Q: The target is peptide deformylase from Candidatus Buchananbacteria: MVTALPLKIHPDPILHQTSRPLTAAEVTSPTIARLILDIEKTMKEHQGIGLAAVQVGQLVRLVLIATKDGSLALLNPAITSYSWKKETGEEGCLSIPNTYAQVKRSVRIKVKALDAKGKPLRFSAEGLFARVIQHEVDHTNGILITDRSKAVTTADQPANGRKR

The starting minibinder is: EEEEDLLLLLFFVSLLLDDGEEVEVTRKDDDNTYTFKFSSSTIVTLFYDGNRVTLTIRSSNYTVTEEFRLKF

The two are predicted to dock like this:
Amino acid sequence: MVTALPLKIHPDPILHQTSRPLTAAEVTSPTIARLILDIEKTMKEHQGIGLAAVQVGQLVRLVLIATKDGSLALLNPAITSYSWKKETGEEGCLSIPNTYAQVKRSVRIKVKALDAKGKPLRFSAEGLFARVIQHEVDHTNGILITDRSKAVTTADQPANGRKR
Amino acid sequence: EEEEDLLLLLFFVSLLLDDGEEVEVTRKDDDNTYTFKFSSSTIVTLFYDGNRVTLTIRSSNYTVTEEFRLKF
């Protein structure tokens, strides 16, 4: 049975904890398979495009990135290369409501992980995809956007027209 | 690159429209713009810039343009 899980919300101290790697047995276990589905449902219910397991109280290195057909699960993700070129961009976080931060990220990265079936994944990412992955991997290291940026705003105002 | 960003953005559009329909995607035309044609004849033109997404939604007799901020 798939069910949405409660989000952990800043300043919950769990969000600053380092998540542990999944063991080989865990990667292919029914427990982790169910967790992936529950995280996906949670992400969808909160209209997020990325979510890490720690944000639902599970201190394992597991992140989901939204896709058209569901989600891309990255188990034990590692960023193995960061481009020299970086861009600062605005990020929001499901665990920090009403808050946006200007965060500097590499424009391109290389990623190593396992998929939901335990199959090795190796790929390059760039643009928005790269930014989301870097954001979610930070969660697995207990790092929030408020830890990376001094330019933090609270969104007291509704989103409206494009900002320059 | 573009295809992964497209999948993220399509997920967001589908979720906002509460639409489980099949969608035909026109590739990025230029200036970070995508067109999604839904089976209901709804057409969404999406322009994105960082975490900000502008959707122009054309359905039946009206067109709506809204801006959203993506959450990670």

A: Every structure and outcome here is a computed prediction, untested by experiment.

Q: The first round is L7Y/L8Y. Binder helix residue L7 grazes target A66, T67 and K68, while L8 rests against I65, A66, L128 and F129. Does predicted binding rise?

A: No, it falls, and no reliable pose emerges. Two aromatic rings may crowd this face of the helix.

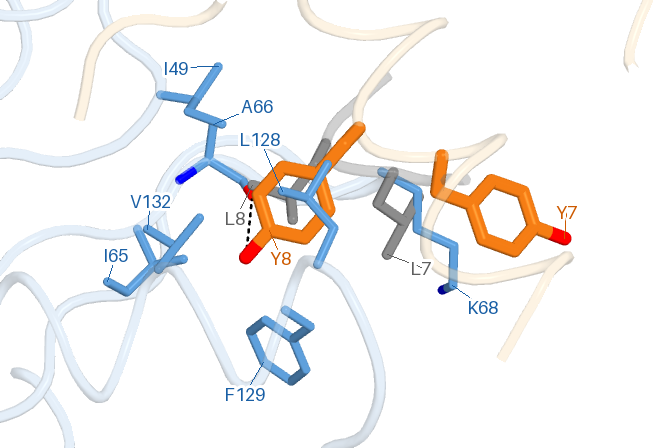
L7Y/L8Y near target I65, A66, K68 and F129, with old side chains gray, new ones orange and target residues blue. Each close-up shows one of several predicted models, with close polar atoms joined by dashes; the text follows the consensus of the predictions, so the two can differ.

Q: L7S/L8I/L15M changes the same pair plus L15, which touches target K44 and Q47. What is the expected affinity change?

A: An increase, making this the reference. S7 hydrogen-bonds to the target's K68 backbone through both side chain and backbone, I8 meets I49, L128 and F129, and M15 keeps leucine's partners. The new bonds plausibly help, though no change is tested alone.

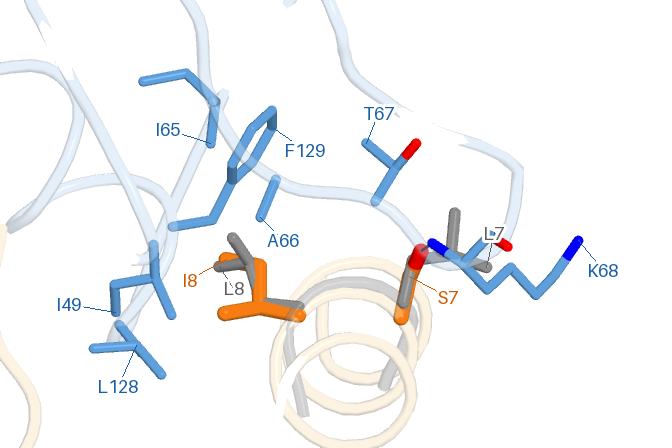
L7S/L8I near target I49, K68, L128 and F129.

Q: Binder F11 lies against target K44, A66 and T67, F12 brushes Q47, and F68 has no lasting contact. Would F11Y/F12D/F68I make a poorer predicted binder?

A: No, about as good as before, so the reference stays. Y11 adds a hydrogen bond to the target's G48 backbone, but binder R52 loses its salt bridge to E90. Gains and losses may cancel.

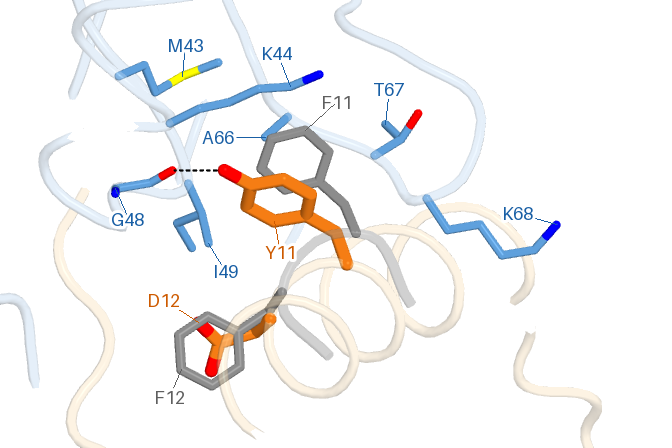
F11Y/F12D near target K44, G48, I49 and T67.

Q: Binder I8 sits on its hydrophobic patch, and the terminal F72 nestles among target I49, E91, L128, R131, V132 and H135. Is I8N/F72H predicted to bind better than the reference?

A: No, far worse, without a dependable pose. Both changes put polar groups against largely nonpolar surfaces, a likely cost.

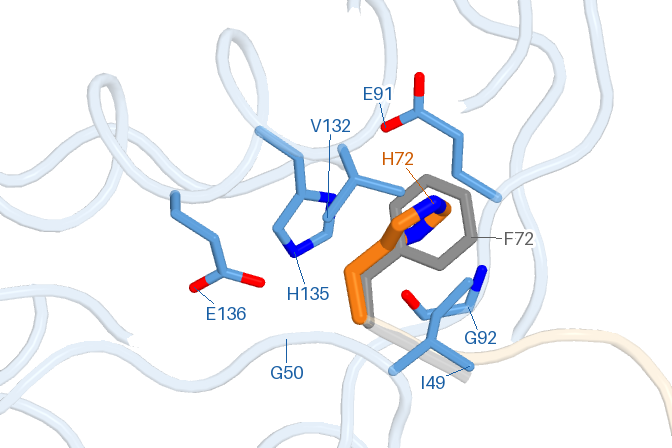
F72H near target I49, V132 and H135.

Q: Besides F12 and F72, F12W/R69H/F72P changes binder R69, which salt-bridges target E90 and touches Y100. Is affinity expected to increase?

A: No, a large decrease is expected, and the placement is uncertain. Proline probably cannot fill the pocket and lacks a backbone NH to donate, though the other changes may contribute.

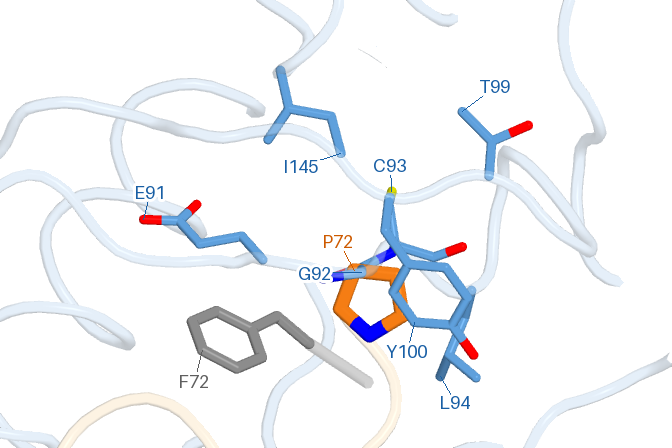
F72P laid onto the earlier design's pose, near target G92, C93 and L94.

Q: I8W/R69Q replaces the binder's contacts with target L128 and F129 at one site and E90 at the other. Does it improve predicted binding, or is it a liability?

A: It's a serious liability, leaving no convincing pose. Tryptophan may be too bulky, and glutamine cannot form the salt bridge.

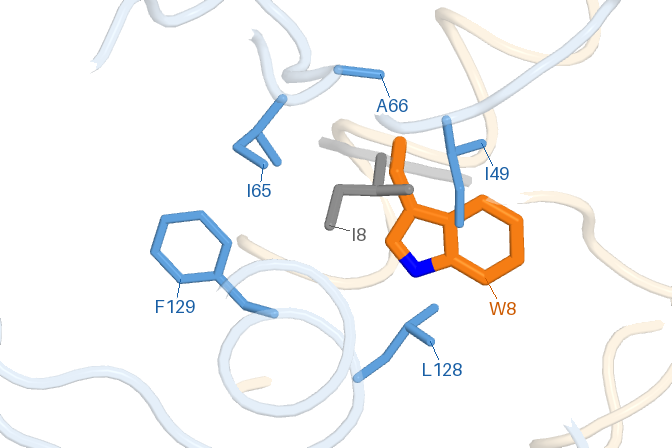
I8W near target I49, I65, L128 and F129.

Q: V25A/F72M changes a binder strand residue with no stable target contact, plus the pocket phenylalanine. Does predicted binding rise?

A: Yes, it rises, and this becomes the reference. M72 keeps the pocket contacts except L128, and its backbone gains a hydrogen bond to target H135. A flexible hydrophobic side chain may let the terminus settle better, although V25A could matter too.

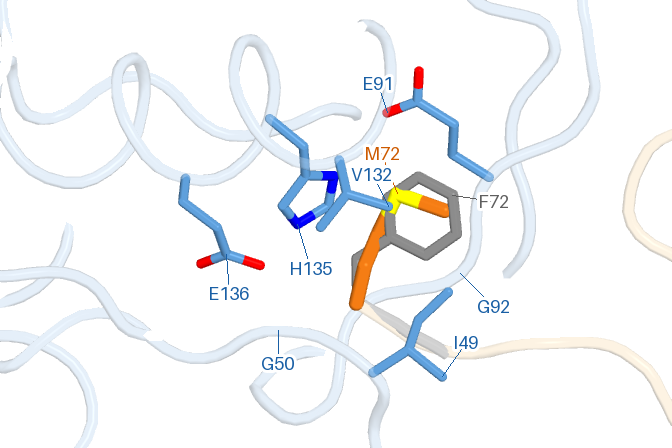
F72M near target I49, G92, V132 and H135.

Q: Binder L9 touches target L128, F11 spans M43, K44, A66, T67 and G70, and M15 meets K44 and Q47. What affinity change is expected for L9V/F11P/M15S?

A: A large decrease, with no trustworthy pose. Proline probably disrupts the helix, while the other changes remove hydrophobic surface.

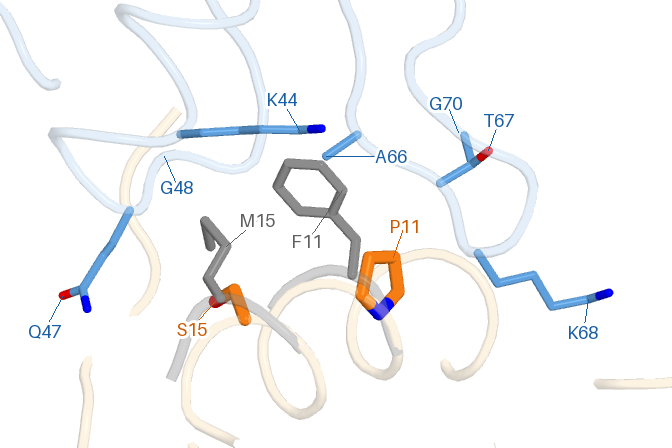
F11P/M15S near target K44, Q47, A66 and T67.

Q: Binder E1 lies beside target E126, and R69 pairs with E90. Would E1L/R69Y make a poorer predicted binder?

A: Yes, a poorer one. L1 makes no lasting contact, and Y69 touches target E90 and Y100 without a salt bridge. The missing charge pair may contribute.

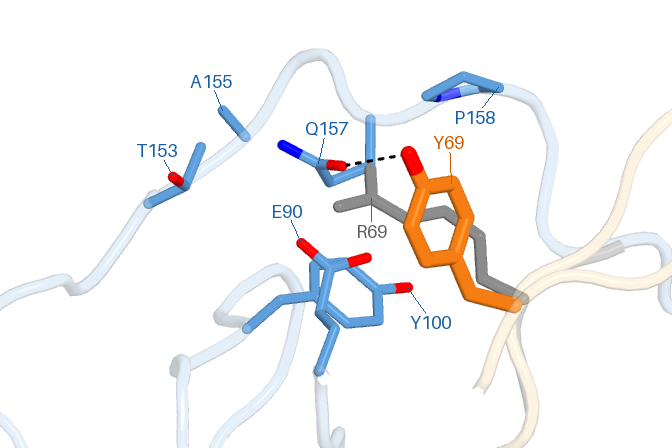
R69Y near target E90 and Y100.

Q: Binder E66 skims target R162, and M72 fills the pocket by V132. Is E66M/M72E predicted to beat the reference?

A: No, it's a far poorer binder, with no reliable placement. Burying a carboxylate in a pocket that accepts methionine and phenylalanine is probably costly.

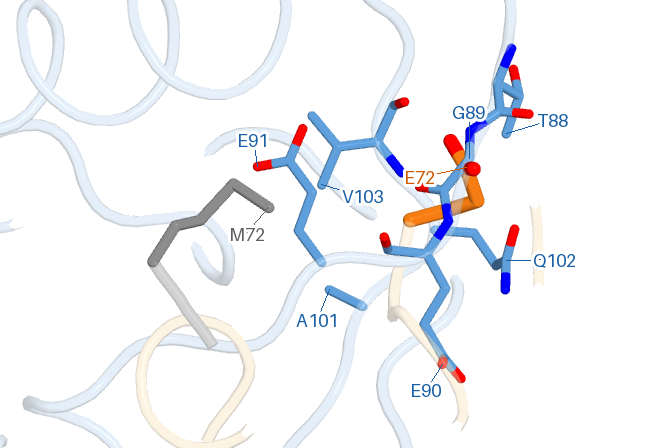
M72E laid onto the earlier design's pose, near target E90, E91 and Q102.

Q: Binder I8 now also reaches target I65, N51 touches E90, and K71 contacts G92 and L94 while bonding backbone to backbone with I49. Is I8W/N51V/K71L expected to increase affinity?

A: No, a large decrease is expected. L71 keeps lysine's contacts and V51 only grazes E90. W8 loses target I65 and F129, and binder D5 loses its hydrogen bond to L128, suggesting that the large ring displaces the helix.

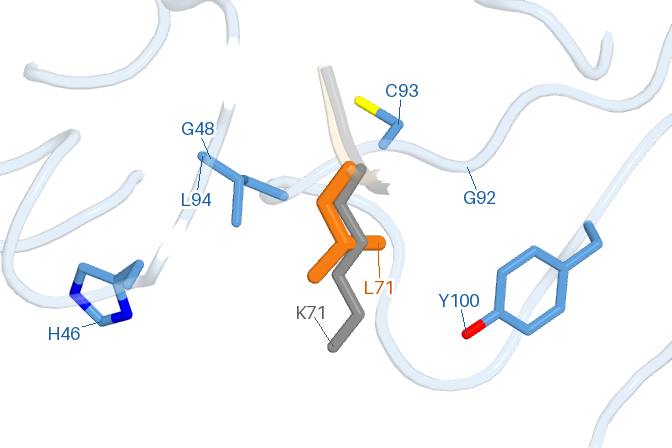
K71L near target G92, C93 and L94.

Q: Binder S7 bonds to the target's K68 backbone, and M72 to H135. Does S7I/M72F help predicted binding, or is it a liability?

A: It's a major liability. I7 touches target T67 and K68 without hydrogen bonds, and F72 regains L128 but loses the H135 bond. Phenylalanine served in earlier references, so losing serine probably accounts for part of the drop.

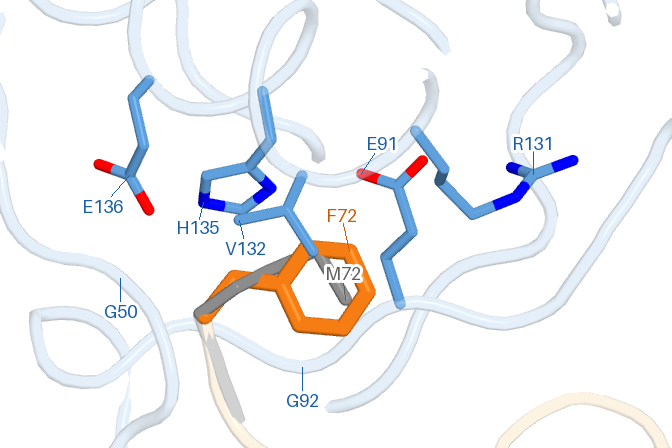
M72F near target R131, V132 and H135.

Q: Binder D5 hydrogen-bonds to the backbone of target L128 and F129, and K71 lies along G92 and L94. Does predicted binding rise with D5N/K71E?

A: No, it falls sharply. N5 keeps its bonds and E71 adds others to target C93 and Y100, while binder I8 loses I65. The contacts hardly explain the drop, though the altered charges might.

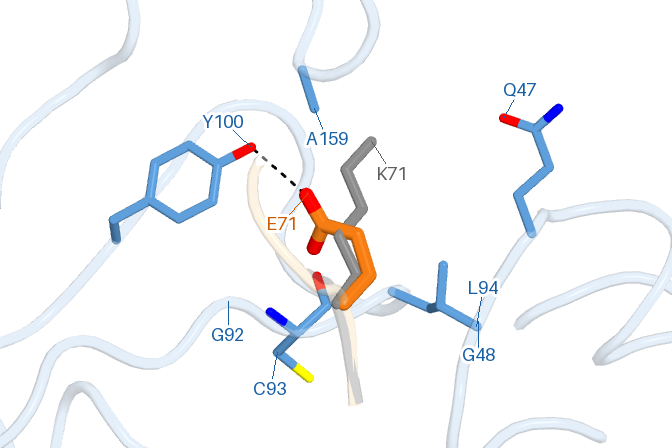
K71E near target C93, L94 and Y100.

Q: F11A/R27F replaces the binder ring spanning target K44, A66 and T67, plus a strand residue without lasting target contact. What is the expected affinity change?

A: An increase, so both changes join the reference. A11 touches only target A66 and T67, while binder D5 gains G127 and L16 gains Q47. The helix may seat more closely, but an indirect effect of F27 is possible.

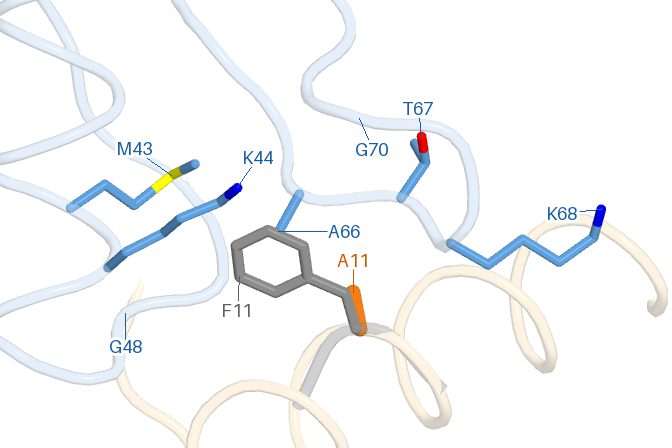
F11A near target K44, A66 and T67.

Q: Binder R69 still pairs with target E90, and K71 touches G92 and L94. Would R69V/K71W make a poorer predicted binder?

A: No, about as good, and the reference stands. V69 gives up the salt bridge, while W71 spreads onto target C93, N98 and T99. That added packing, with new hydrogen bonds from binder G50 and N51, may compensate.

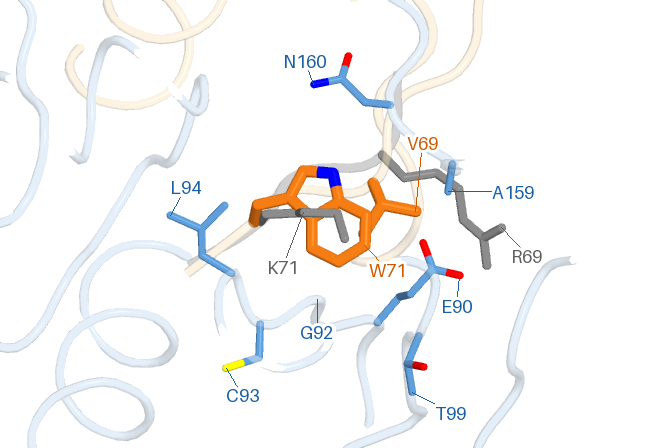
R69V/K71W near target E90, C93, L94 and T99.

Q: Binder D5 holds the target backbone at L128 and F129, and A11 faces A66 and T67. Is D5E/A11L predicted to outdo the reference?

A: No, it's much poorer. L11 keeps alanine's partners, but E5 has no stable contact. Since larger residues fitted at 11 earlier, the likelier cause is glutamate's extra carbon spoiling the hydrogen-bond geometry.

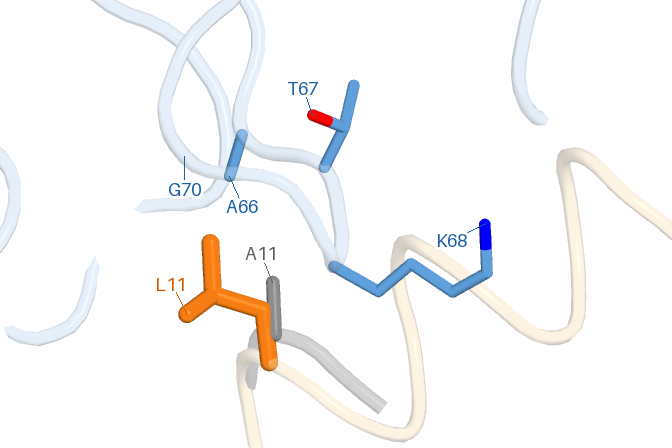
A11L near target A66, T67 and K68.

Q: Binder L10 leans on target K68, and L70 on I49. Is L10Q/L70P expected to increase affinity?

A: No, a decrease is expected. Both keep their partners, though binder L16 loses target Q47. The contacts explain little, but proline may constrain the binder's tail unfavorably.

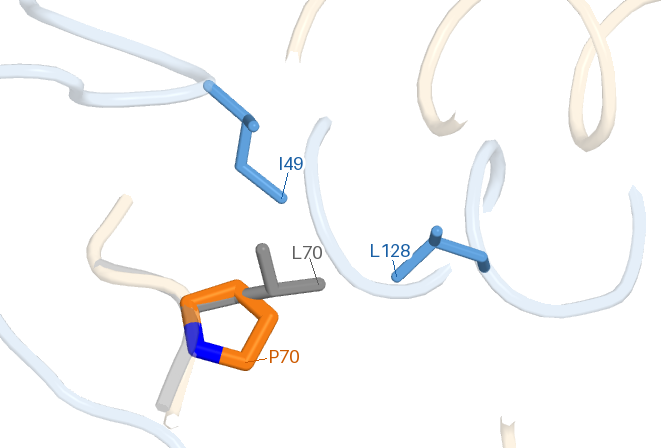
L70P near target I49 and L128.

Q: Binder S7 bonds to target K68, and I8 fits among I49, I65, L128 and F129. Does S7K/I8Y improve predicted binding, or is it a liability?

A: It's a large liability. K7 keeps only the backbone-to-backbone bond, Y8 loses target I49 and L128, and binder D5 loses its bond to F129. Bulk again appears to unseat the helix.

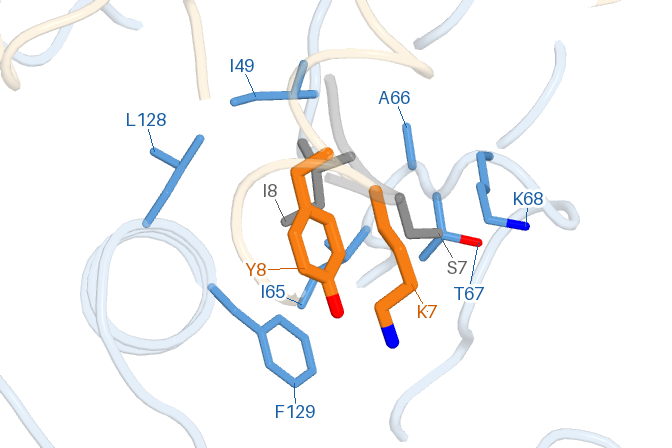
S7K/I8Y near target I65, T67, K68 and F129.

Q: Which design is best overall?

A: The one carrying L7S/L8I/F11A/L15M/V25A/R27F/F72M, predicted to bind far better than the start: EEEEDLSILLAFVSMLLDDGEEVEATFKDDDNTYTFKFSSSTIVTLFYDGNRVTLTIRSSNYTVTEEFRLKM

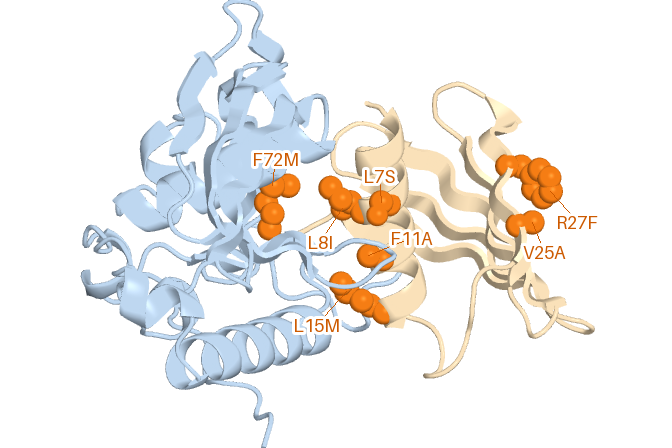
The final complex, with the target pale blue, the binder pale orange and side chains differing from the start as orange spheres.

Q: What does this target want from a binder?

A: The predictions favor a closely seated helix and an anchored tail, though the changes came in groups, so individual preferences are inferred. On the binder's helix, they favor aspartate at 5 for the target backbone at L128 and F129, serine at 7 for the K68 backbone, and a medium aliphatic residue at 8 for I49, I65, L128 and F129. Alanine suffices at 11.

In the binder's tail, they favor a hydrophobic residue at 72, preferably methionine, against target I49, V132 and H135, with backbone hydrogen bonds to I49 and G92. Binder R52 and R69 complement target E90, although valine at 69 is tolerated alongside tryptophan at 71.

The predictions disfavor designs with aromatic or polar residues at binder position 8, larger residues at 7, replacements for D5, polar or charged residues at 72, and proline at 11, 70 or 72.